Interviewer: The binder covers a largely hydrophobic stretch of β-strands and adjoining loops on a putative receptor from Enterobacteriaceae, possibly just one domain of it.

The target is: MATLDGKTSTLISRVKVDPADAEHYFLNIALNSAAGVGYIADTNTRDVLVVRLDSGKLVDRIASPNSVAVLYNAMRDEIYVTHRNDRSISVIDARTHRLKHTLKTAAMPNSLVLSADGGTLYASVKQDEKSDRPDYVLKIDLTQF

The starting 88-residue minibinder is: GFDLEDAIAAAVLVARYVEESMGVTSLNAIFSEDEDGDAYINVFPTRASASGPSYTSASYRLRRVRDDDGNEVLEAEDQDDGRKIRVS

Modelled complex:
Amino acid sequence: MATLDGKTSTLISRVKVDPADAEHYFLNIALNSAAGVGYIADTNTRDVLVVRLDSGKLVDRIASPNSVAVLYNAMRDEIYVTHRNDRSISVIDARTHRLKHTLKTAAMPNSLVLSADGGTLYASVKQDEKSDRPDYVLKIDLTQF
Amino acid sequence: GFDLEDAIAAAVLVARYVEESMGVTSLNAIFSEDEDGDAYINVFPTRASASGPSYTSASYRLRRVRDDDGNEVLEAEDQDDGRKIRVS
């Protein structure tokens, strides 16, 4: 279970958006239901947006350019953001919205999930299109920070 | 039509519903309008699995409707089972 070859994540990450429809907005959202807010990464913004869950009203912006996926960890009160082109994952304090750490990755991080106890972060990692190496899942021990 | 603020409001609506029904707190949402002006949100809730992140998908048709007080609200209709959800 510690590290996986990413087969399941690869299959899911290959789902393509149909470009035939008119306007598209591509959002990744993570909920912080205890605080009543959501965090949104959007392909067109330079920030992670913080919105109220009861209205969708924007209440803050977290500087986080080129964000792909966002996740909230209630056990640590932290926000994680993948930066595909920068090959990194930001760890952000959910109370202050300040950057705590930047974790470099060997390839392009994409989606995020947490272990049940909130101590381990799993990131799907996509290889460059020209690479013959498989996509994989990166396991990050959050207790080391 | 629907703008980014509408897309965010609908994503929040569906994400809250998905959290309550499936226990997941993260999803991708893709908004589109078709040629007839109908709006949709396609959502991909993210789950932890033995092999890392995995996804399911669901599609919701979006409409502006009036509640019993005459206020305009967003309604999302699950395209598989017809279940409707509103902000409340």

How do they meet?

Designer: The binder's first helix lies over target Tyr25, Ile29, Leu31 and Leu53, and its first strand pairs with the target's backbone. Structures and binding effects here are all computed, with nothing measured. Each candidate mutates the best binder so far, the incumbent, and is compared with it.

Interviewer: Does Glu19→Ser cost us any predicted binding?

Designer: Yes, binding is lost. The helix's Glu19 rests on target Leu31 and hydrogen-bonds to target Ser33. Serine, probably too short, loses the bond and only grazes the leucine.

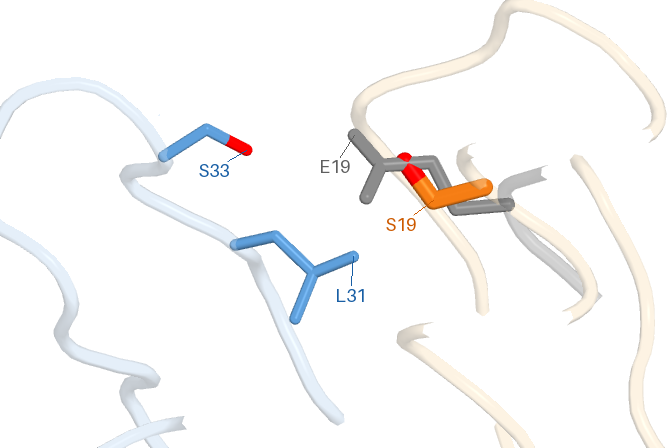
Glu19→Ser by target Leu31 and Ser33, with the old side chain gray, the new orange and target residues blue. Throughout, dashed lines are the polar contacts of just the one model drawn; the description keeps to bonds found in a majority of the models.

Interviewer: Does Leu27→Ile/Glu33→Asp/Pro53→Val hold on as well in the model?

Designer: No, far less well, and the pose shifts. In the first strand, Ile27 keeps its contacts and Asp33 changes backbone partner. Val53, in the third, loses proline's packing against target Ser111, Val113 and Ser124, which makes it the likeliest culprit.

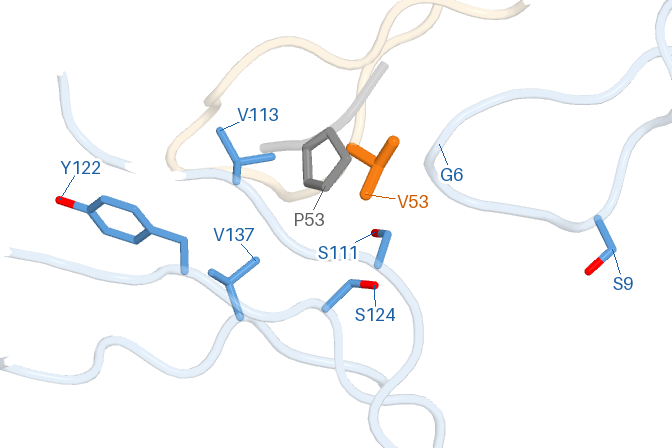
Pro53→Val with target residues including Ser111, Val113 and Ser124.

Interviewer: What is the expected affinity change for Ser32→Thr?

Designer: None to speak of, so serine stays. Threonine keeps this first-strand position against target His24 but leaves target Asp21. Its extra methyl seems merely tolerated.

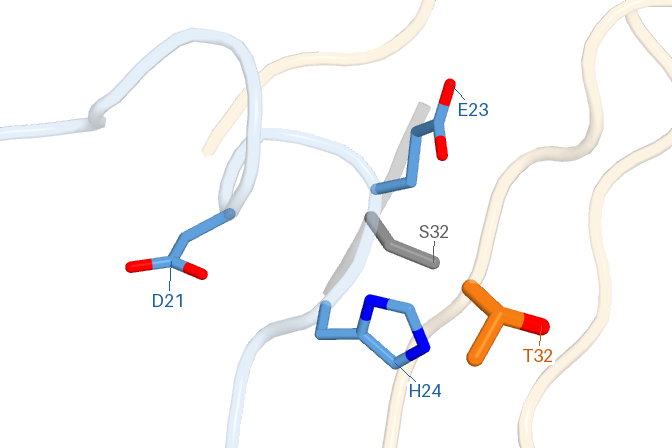
Ser32→Thr near target Asp21, Glu23 and His24.

Interviewer: Would you predict a stronger or weaker binder from Phe44→Leu/Pro53→Ile/Asp81→Thr?

Designer: Weaker. Positions 44 and 81 have no lasting target contact either way. In a shifted pose, Ile53 meets target Val113 and Tyr122 but leaves Ser111 and Ser124. Proline's compact ring may fit better, though the mutation isn't isolated.

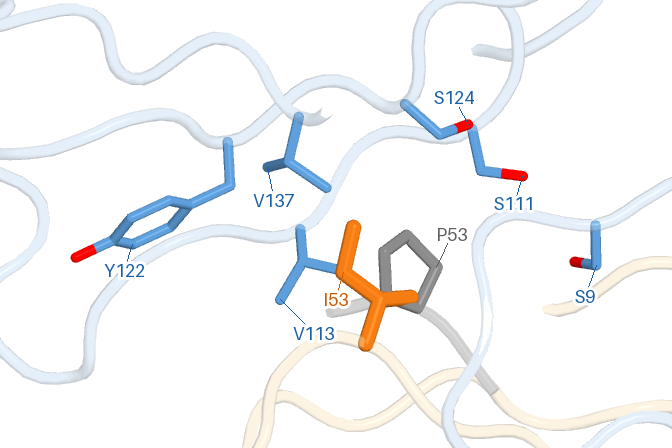
Pro53→Ile with target residues including Ser111, Val113, Tyr122 and Ser124.

Interviewer: Does Val12→Ile improve predicted recognition of the target?

Designer: Yes, and it becomes the incumbent. Both side chains pack from the helix against target Leu53, and isoleucine's extra carbon may fill that hydrophobic spot better. The pose also adjusts, bringing binder Ser26 against target Ala30.

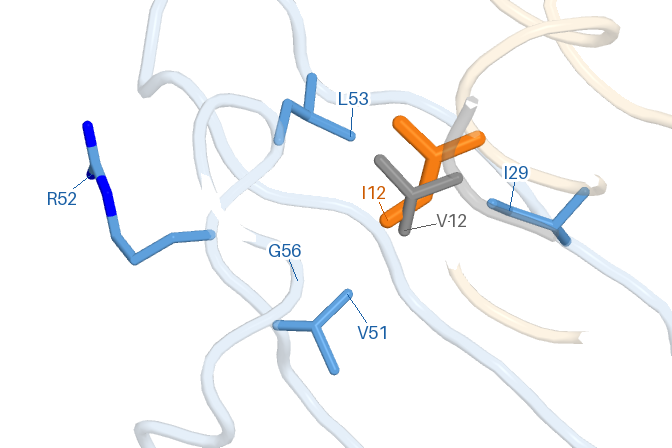
Val12→Ile near target Val51, Leu53 and Gly56.

Interviewer: Does Ala7→Lys/Glu19→Gln/Phe31→Leu cost anything in modelled binding?

Designer: Yes, a great deal. The helix's Ala7 and the first strand's Phe31 both lie against target Tyr25, and neither replacement does. Leu31 also loses its backbone pairing, turning to target Leu27, while Gln19 disengages. The pose moves, and I can't apportion the blame.

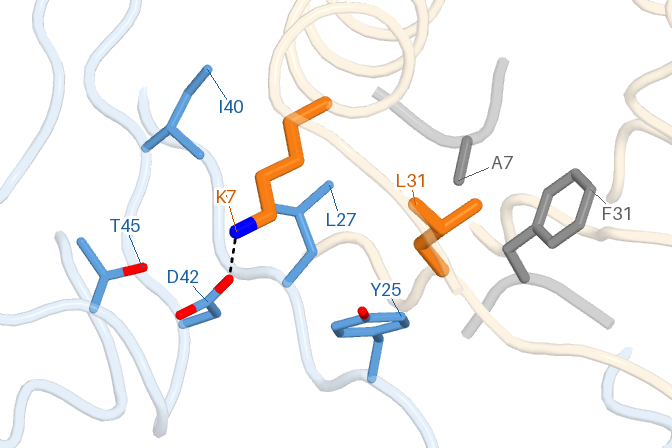
Phe31→Leu and Ala7→Lys around target Tyr25 and Leu27.

Interviewer: Is Thr25→Val predicted to hold on as well as before?

Designer: Yes, about as well, but it isn't kept. This loop residue loses its backbone hydrogen bond to target Leu31 and merely brushes nearby hydrophobic residues, so the bond looks dispensable.

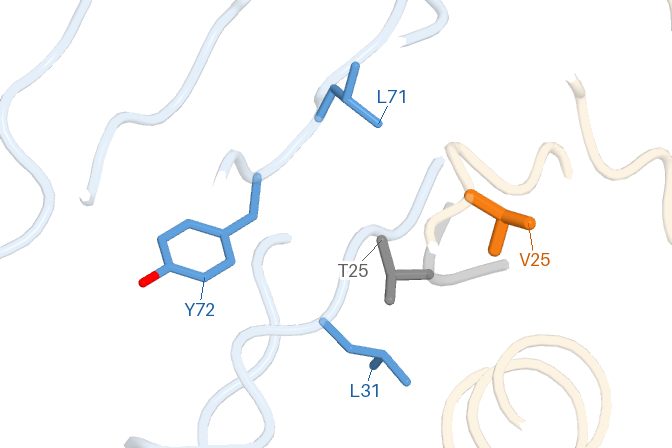
Thr25→Val near target Leu31, Leu71 and Tyr72.

Interviewer: What affinity change is expected for Leu4→His/Glu35→Lys/Val87→Arg?

Designer: An increase, and all three carry forward. At the helix's start, His4 still packs on target Tyr25, gives up leucine's other contacts and hydrogen-bonds to target Asp42. A polar ring plausibly suits both neighbors, but the credit may be shared. In the loops, Lys35 stays clear of the target and Arg87 just reaches target Asp54 and Ser55.

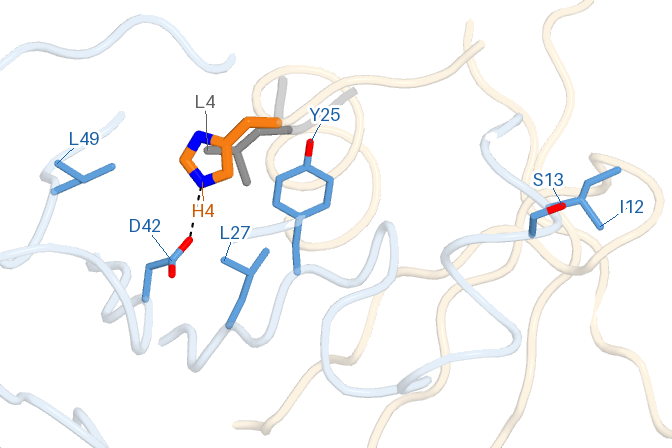
Leu4→His with target residues including Tyr25 and Asp42.

Interviewer: Would Ile12→Glu/Phe31→Lys/Lys35→Val give a stronger or weaker binder in the model?

Designer: Much weaker, with no reliable pose to read contacts from. Ile12 sits against target Val51 and Leu53 in the incumbent, and burying a charge there could be costly. But Phe31's ring leaves target Tyr25 too, so the cause is uncertain.

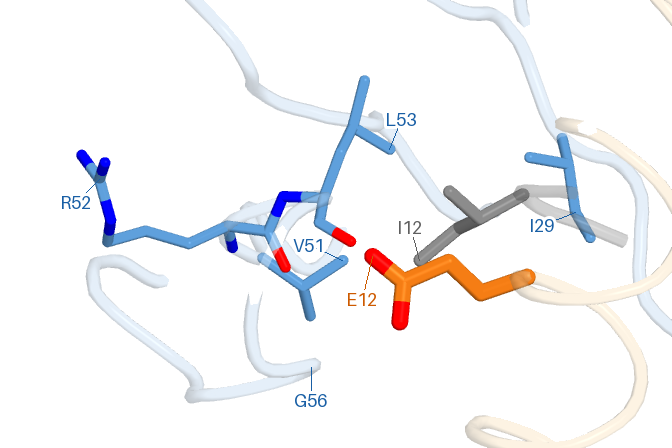
Ile12→Glu near target Val51 and Leu53.

Interviewer: Does Ala11→Ile/Ala29→Val/Glu33→His improve computed recognition?

Designer: No, it worsens. The helix's Ile11 gains packing on target Ile29, Val29 keeps its backbone bond to target Leu27, and His33 gains one to target Glu23. Yet binder Ser26 and Ser32 lose packing. Crowding is possible, but the contacts don't settle it.

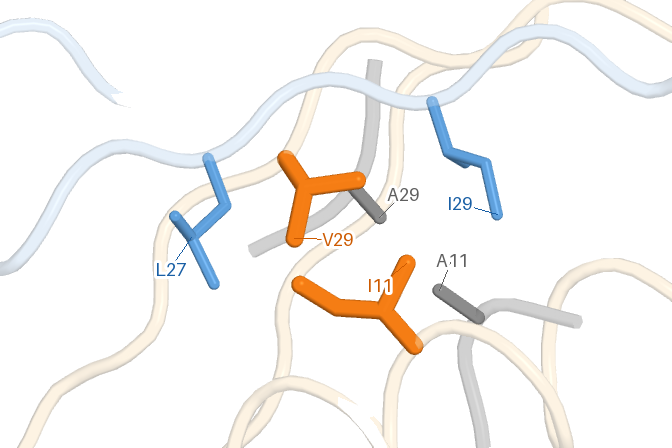
Ala29→Val and Ala11→Ile beside target Leu27 and Ile29.

Interviewer: Does Leu27→Phe cost us predicted binding?

Designer: Yes, it does. Phenylalanine keeps the packing and strand pairing with target Ile29 but loses a backbone hydrogen bond to target Asn28. The pose shifts and binder Ala15 leaves that isoleucine, suggesting the ring is too bulky.

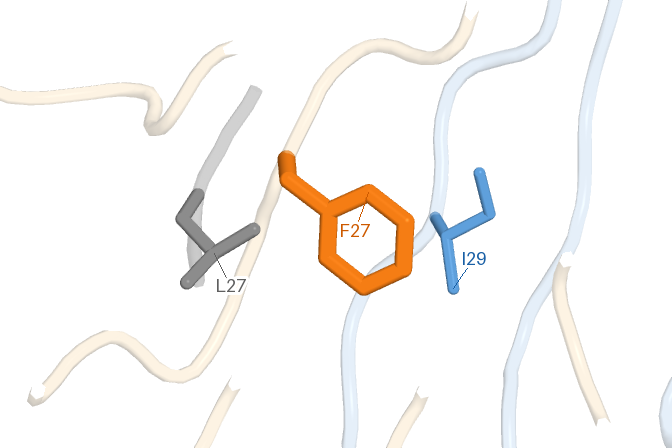
Leu27→Phe beside target Ile29.

Interviewer: Does Ile12→Arg still hold on as well in the prediction?

Designer: No, far less well. Arginine keeps target Leu53 but trades Val51 for Ser55 and Gly56. The binder shifts, and its Ala7 and Ser26 lose contacts. A long, charged chain seems ill-suited to this hydrophobic patch.

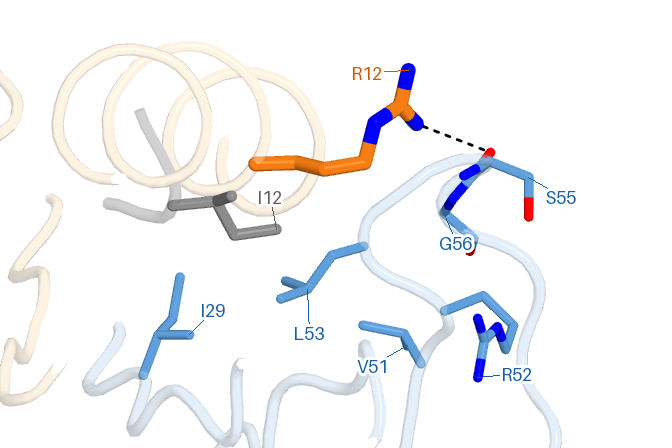
Ile12→Arg near target Val51, Leu53, Ser55 and Gly56.

Interviewer: What is the expected affinity change for Ile12→Val/Ser51→Ala/Arg87→Met?

Designer: Essentially none, so the incumbent stands. Val12 keeps target Leu53 but loses Val51, the loop's Ala51 skims target Val137 as serine does, and Met87 packs on target Ser55. That might offset the smaller valine, or isoleucine's advantage may depend on context.

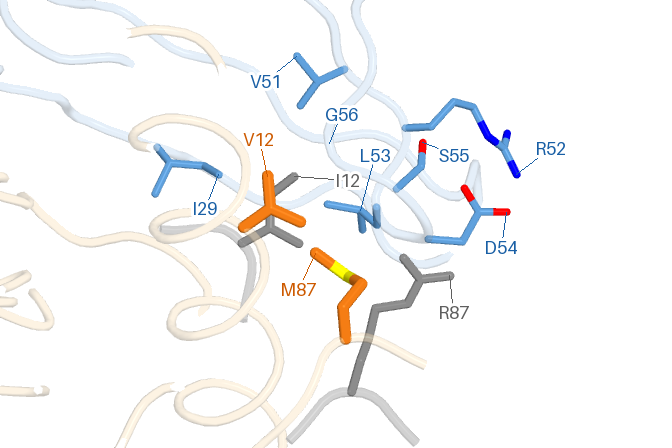
Ile12→Val and Arg87→Met near target Val51, Leu53 and Ser55.

Interviewer: Would you expect Glu19→Ser/Ala29→Ser/Arg47→Val to bind more strongly or weakly?

Designer: More weakly. Ser29 adds a hydrogen bond to target Leu27's backbone, and the second strand's position 47 hardly meets target Val113 either way. Ser19 again loses the bond to target Ser33, and since that mutation hurts alone, it could account for this.

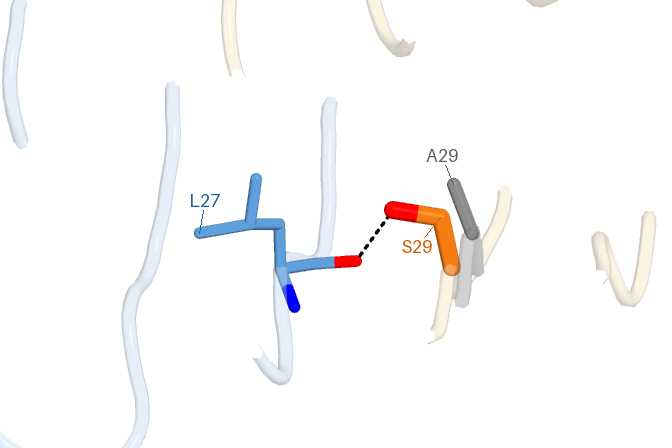
Ala29→Ser beside target Leu27.

Interviewer: Does Glu19→Arg improve modelled recognition?

Designer: No, it worsens sharply. Arginine only skims target Leu31 and Ser33, the pose moves, and binder Ile8 and Ala15 lose packing. The longer, oppositely charged chain may unsettle the helix's fit.

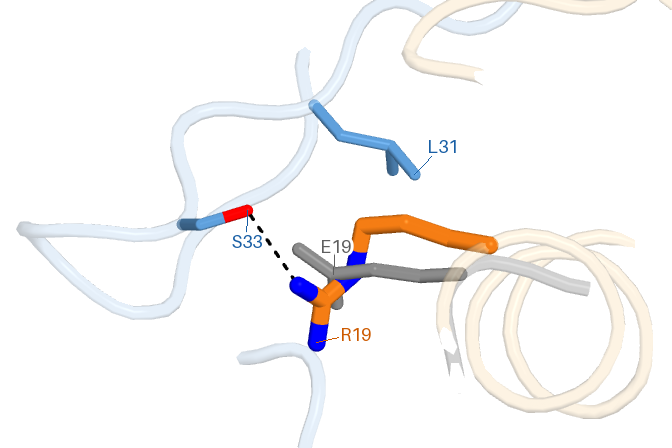
Glu19→Arg near target Leu31 and Ser33, with the old binder laid onto the new pose.

Interviewer: Does Phe31→Asp cost anything in predicted binding?

Designer: No, it gains binding and becomes the incumbent. Aspartate gives up the ring's packing on target Tyr25 but keeps the strand pairing, adding hydrogen bonds to that residue's backbone and to target His24. A short acceptor seems to suit this strand edge. The pose shifts too, bringing binder Phe2 onto target Val15, Lys16 and Val17.

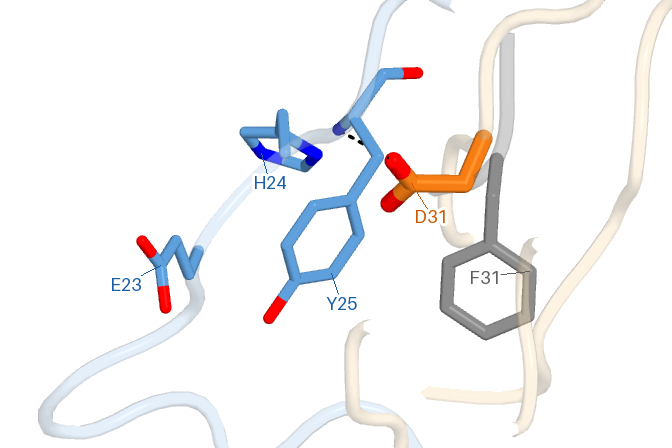
Phe31→Asp by target His24 and Tyr25, with the old binder laid onto the new pose.

Interviewer: Is Glu19→Lys/Lys84→Phe/Arg87→Leu expected to hold on as well?

Designer: No, far less well. Lys19 keeps glutamate's contacts, though binder Ile8 and Ala15 again lose packing. Phe84, in the last strand, only brushes the target, like the lysine it replaces. Leu87 loses arginine's hydrogen bond to target Asp54's backbone. Charge reversal at 19 may matter, but it isn't isolated here.

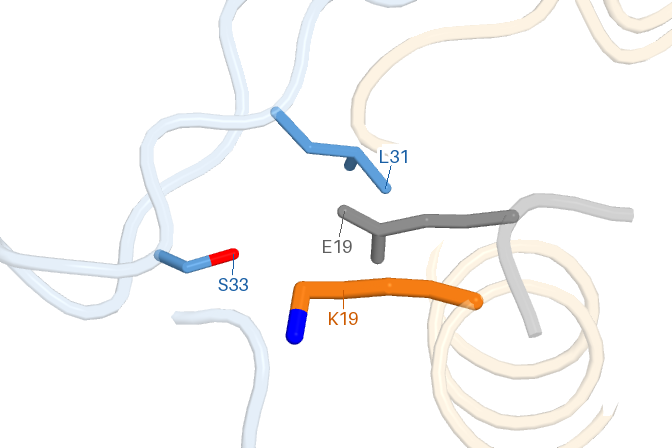
Glu19→Lys near target Leu31 and Ser33.

Interviewer: What affinity change is expected for Tyr17→Glu?

Designer: A large decrease. The helix's Tyr17 packs against target Leu4, and glutamate finds no steady partner. The pose shifts and binder Phe2 loses its hold on target Val15 to Val17, so the ring may help anchor the target's N-terminal stretch.

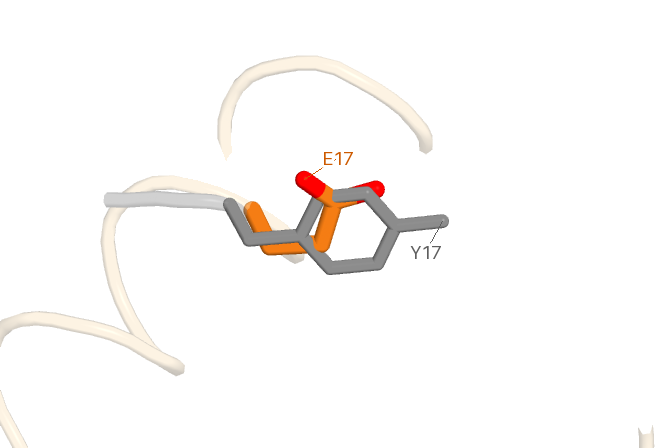
Tyr17→Glu, with the old binder laid onto the new pose and no target residue close enough to draw.

Interviewer: Would Arg61→Tyr make a stronger or weaker binder in the model?

Designer: Weaker. Arg61, in the fourth strand, sits near the like-charged target Arg14, so removing it might seem helpful. But tyrosine makes no stable contact, and binder Arg86 loses its packing and backbone bond with target Thr3. The local contacts don't explain why.

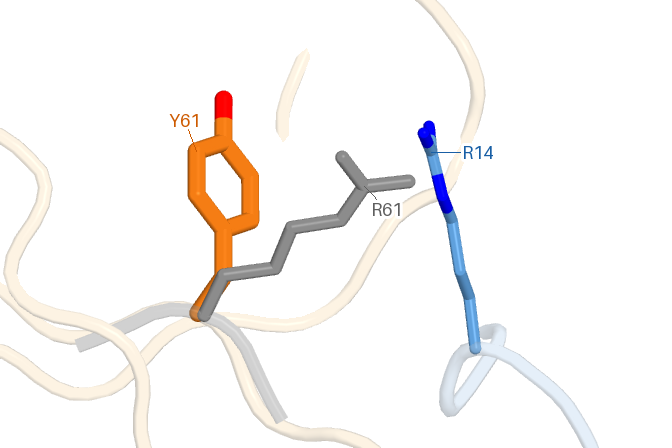
Arg61→Tyr near target Arg14.

Interviewer: Which design comes out best overall?

Designer: The one carrying Leu4→His/Val12→Ile/Phe31→Asp/Glu35→Lys/Val87→Arg. It is predicted to bind far better than the start, with a confidently modelled interface that also takes in the target's N-terminal stretch.

Its sequence is: GFDHEDAIAAAILVARYVEESMGVTSLNAIDSEDKDGDAYINVFPTRASASGPSYTSASYRLRRVRDDDGNEVLEAEDQDDGRKIRRS

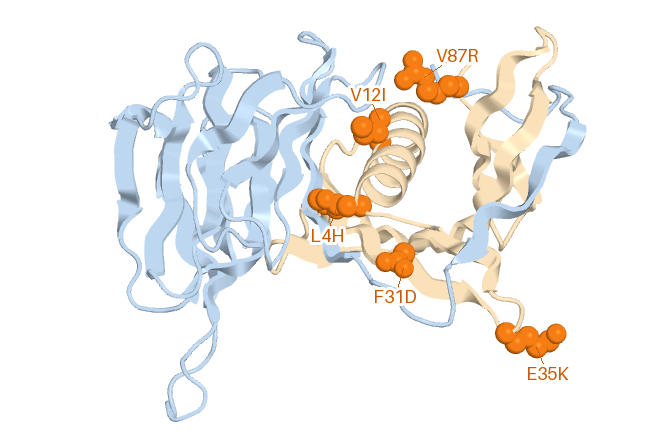
The final complex, target pale blue and binder pale orange, with side chains that differ from the start as orange spheres.

Interviewer: What does this target want from a binder?

Designer: The predictions favor a first strand paired with the target's backbone, beside a helix covering its hydrophobic patch. They favor a branched hydrophobic residue at binder position 12 against target Leu53, leucine at 27 against target Ile29, and tyrosine at 17 against target Leu4. Among polar groups, they prefer glutamate at 19 by target Ser33 and aspartate at 31 by target His24. Histidine at 4 and proline at 53 look useful, though neither is tested alone.

They disfavor charge at 12, an acid at 17, serine or a positive charge at 19, an aromatic ring at 27, and tyrosine in place of Arg61.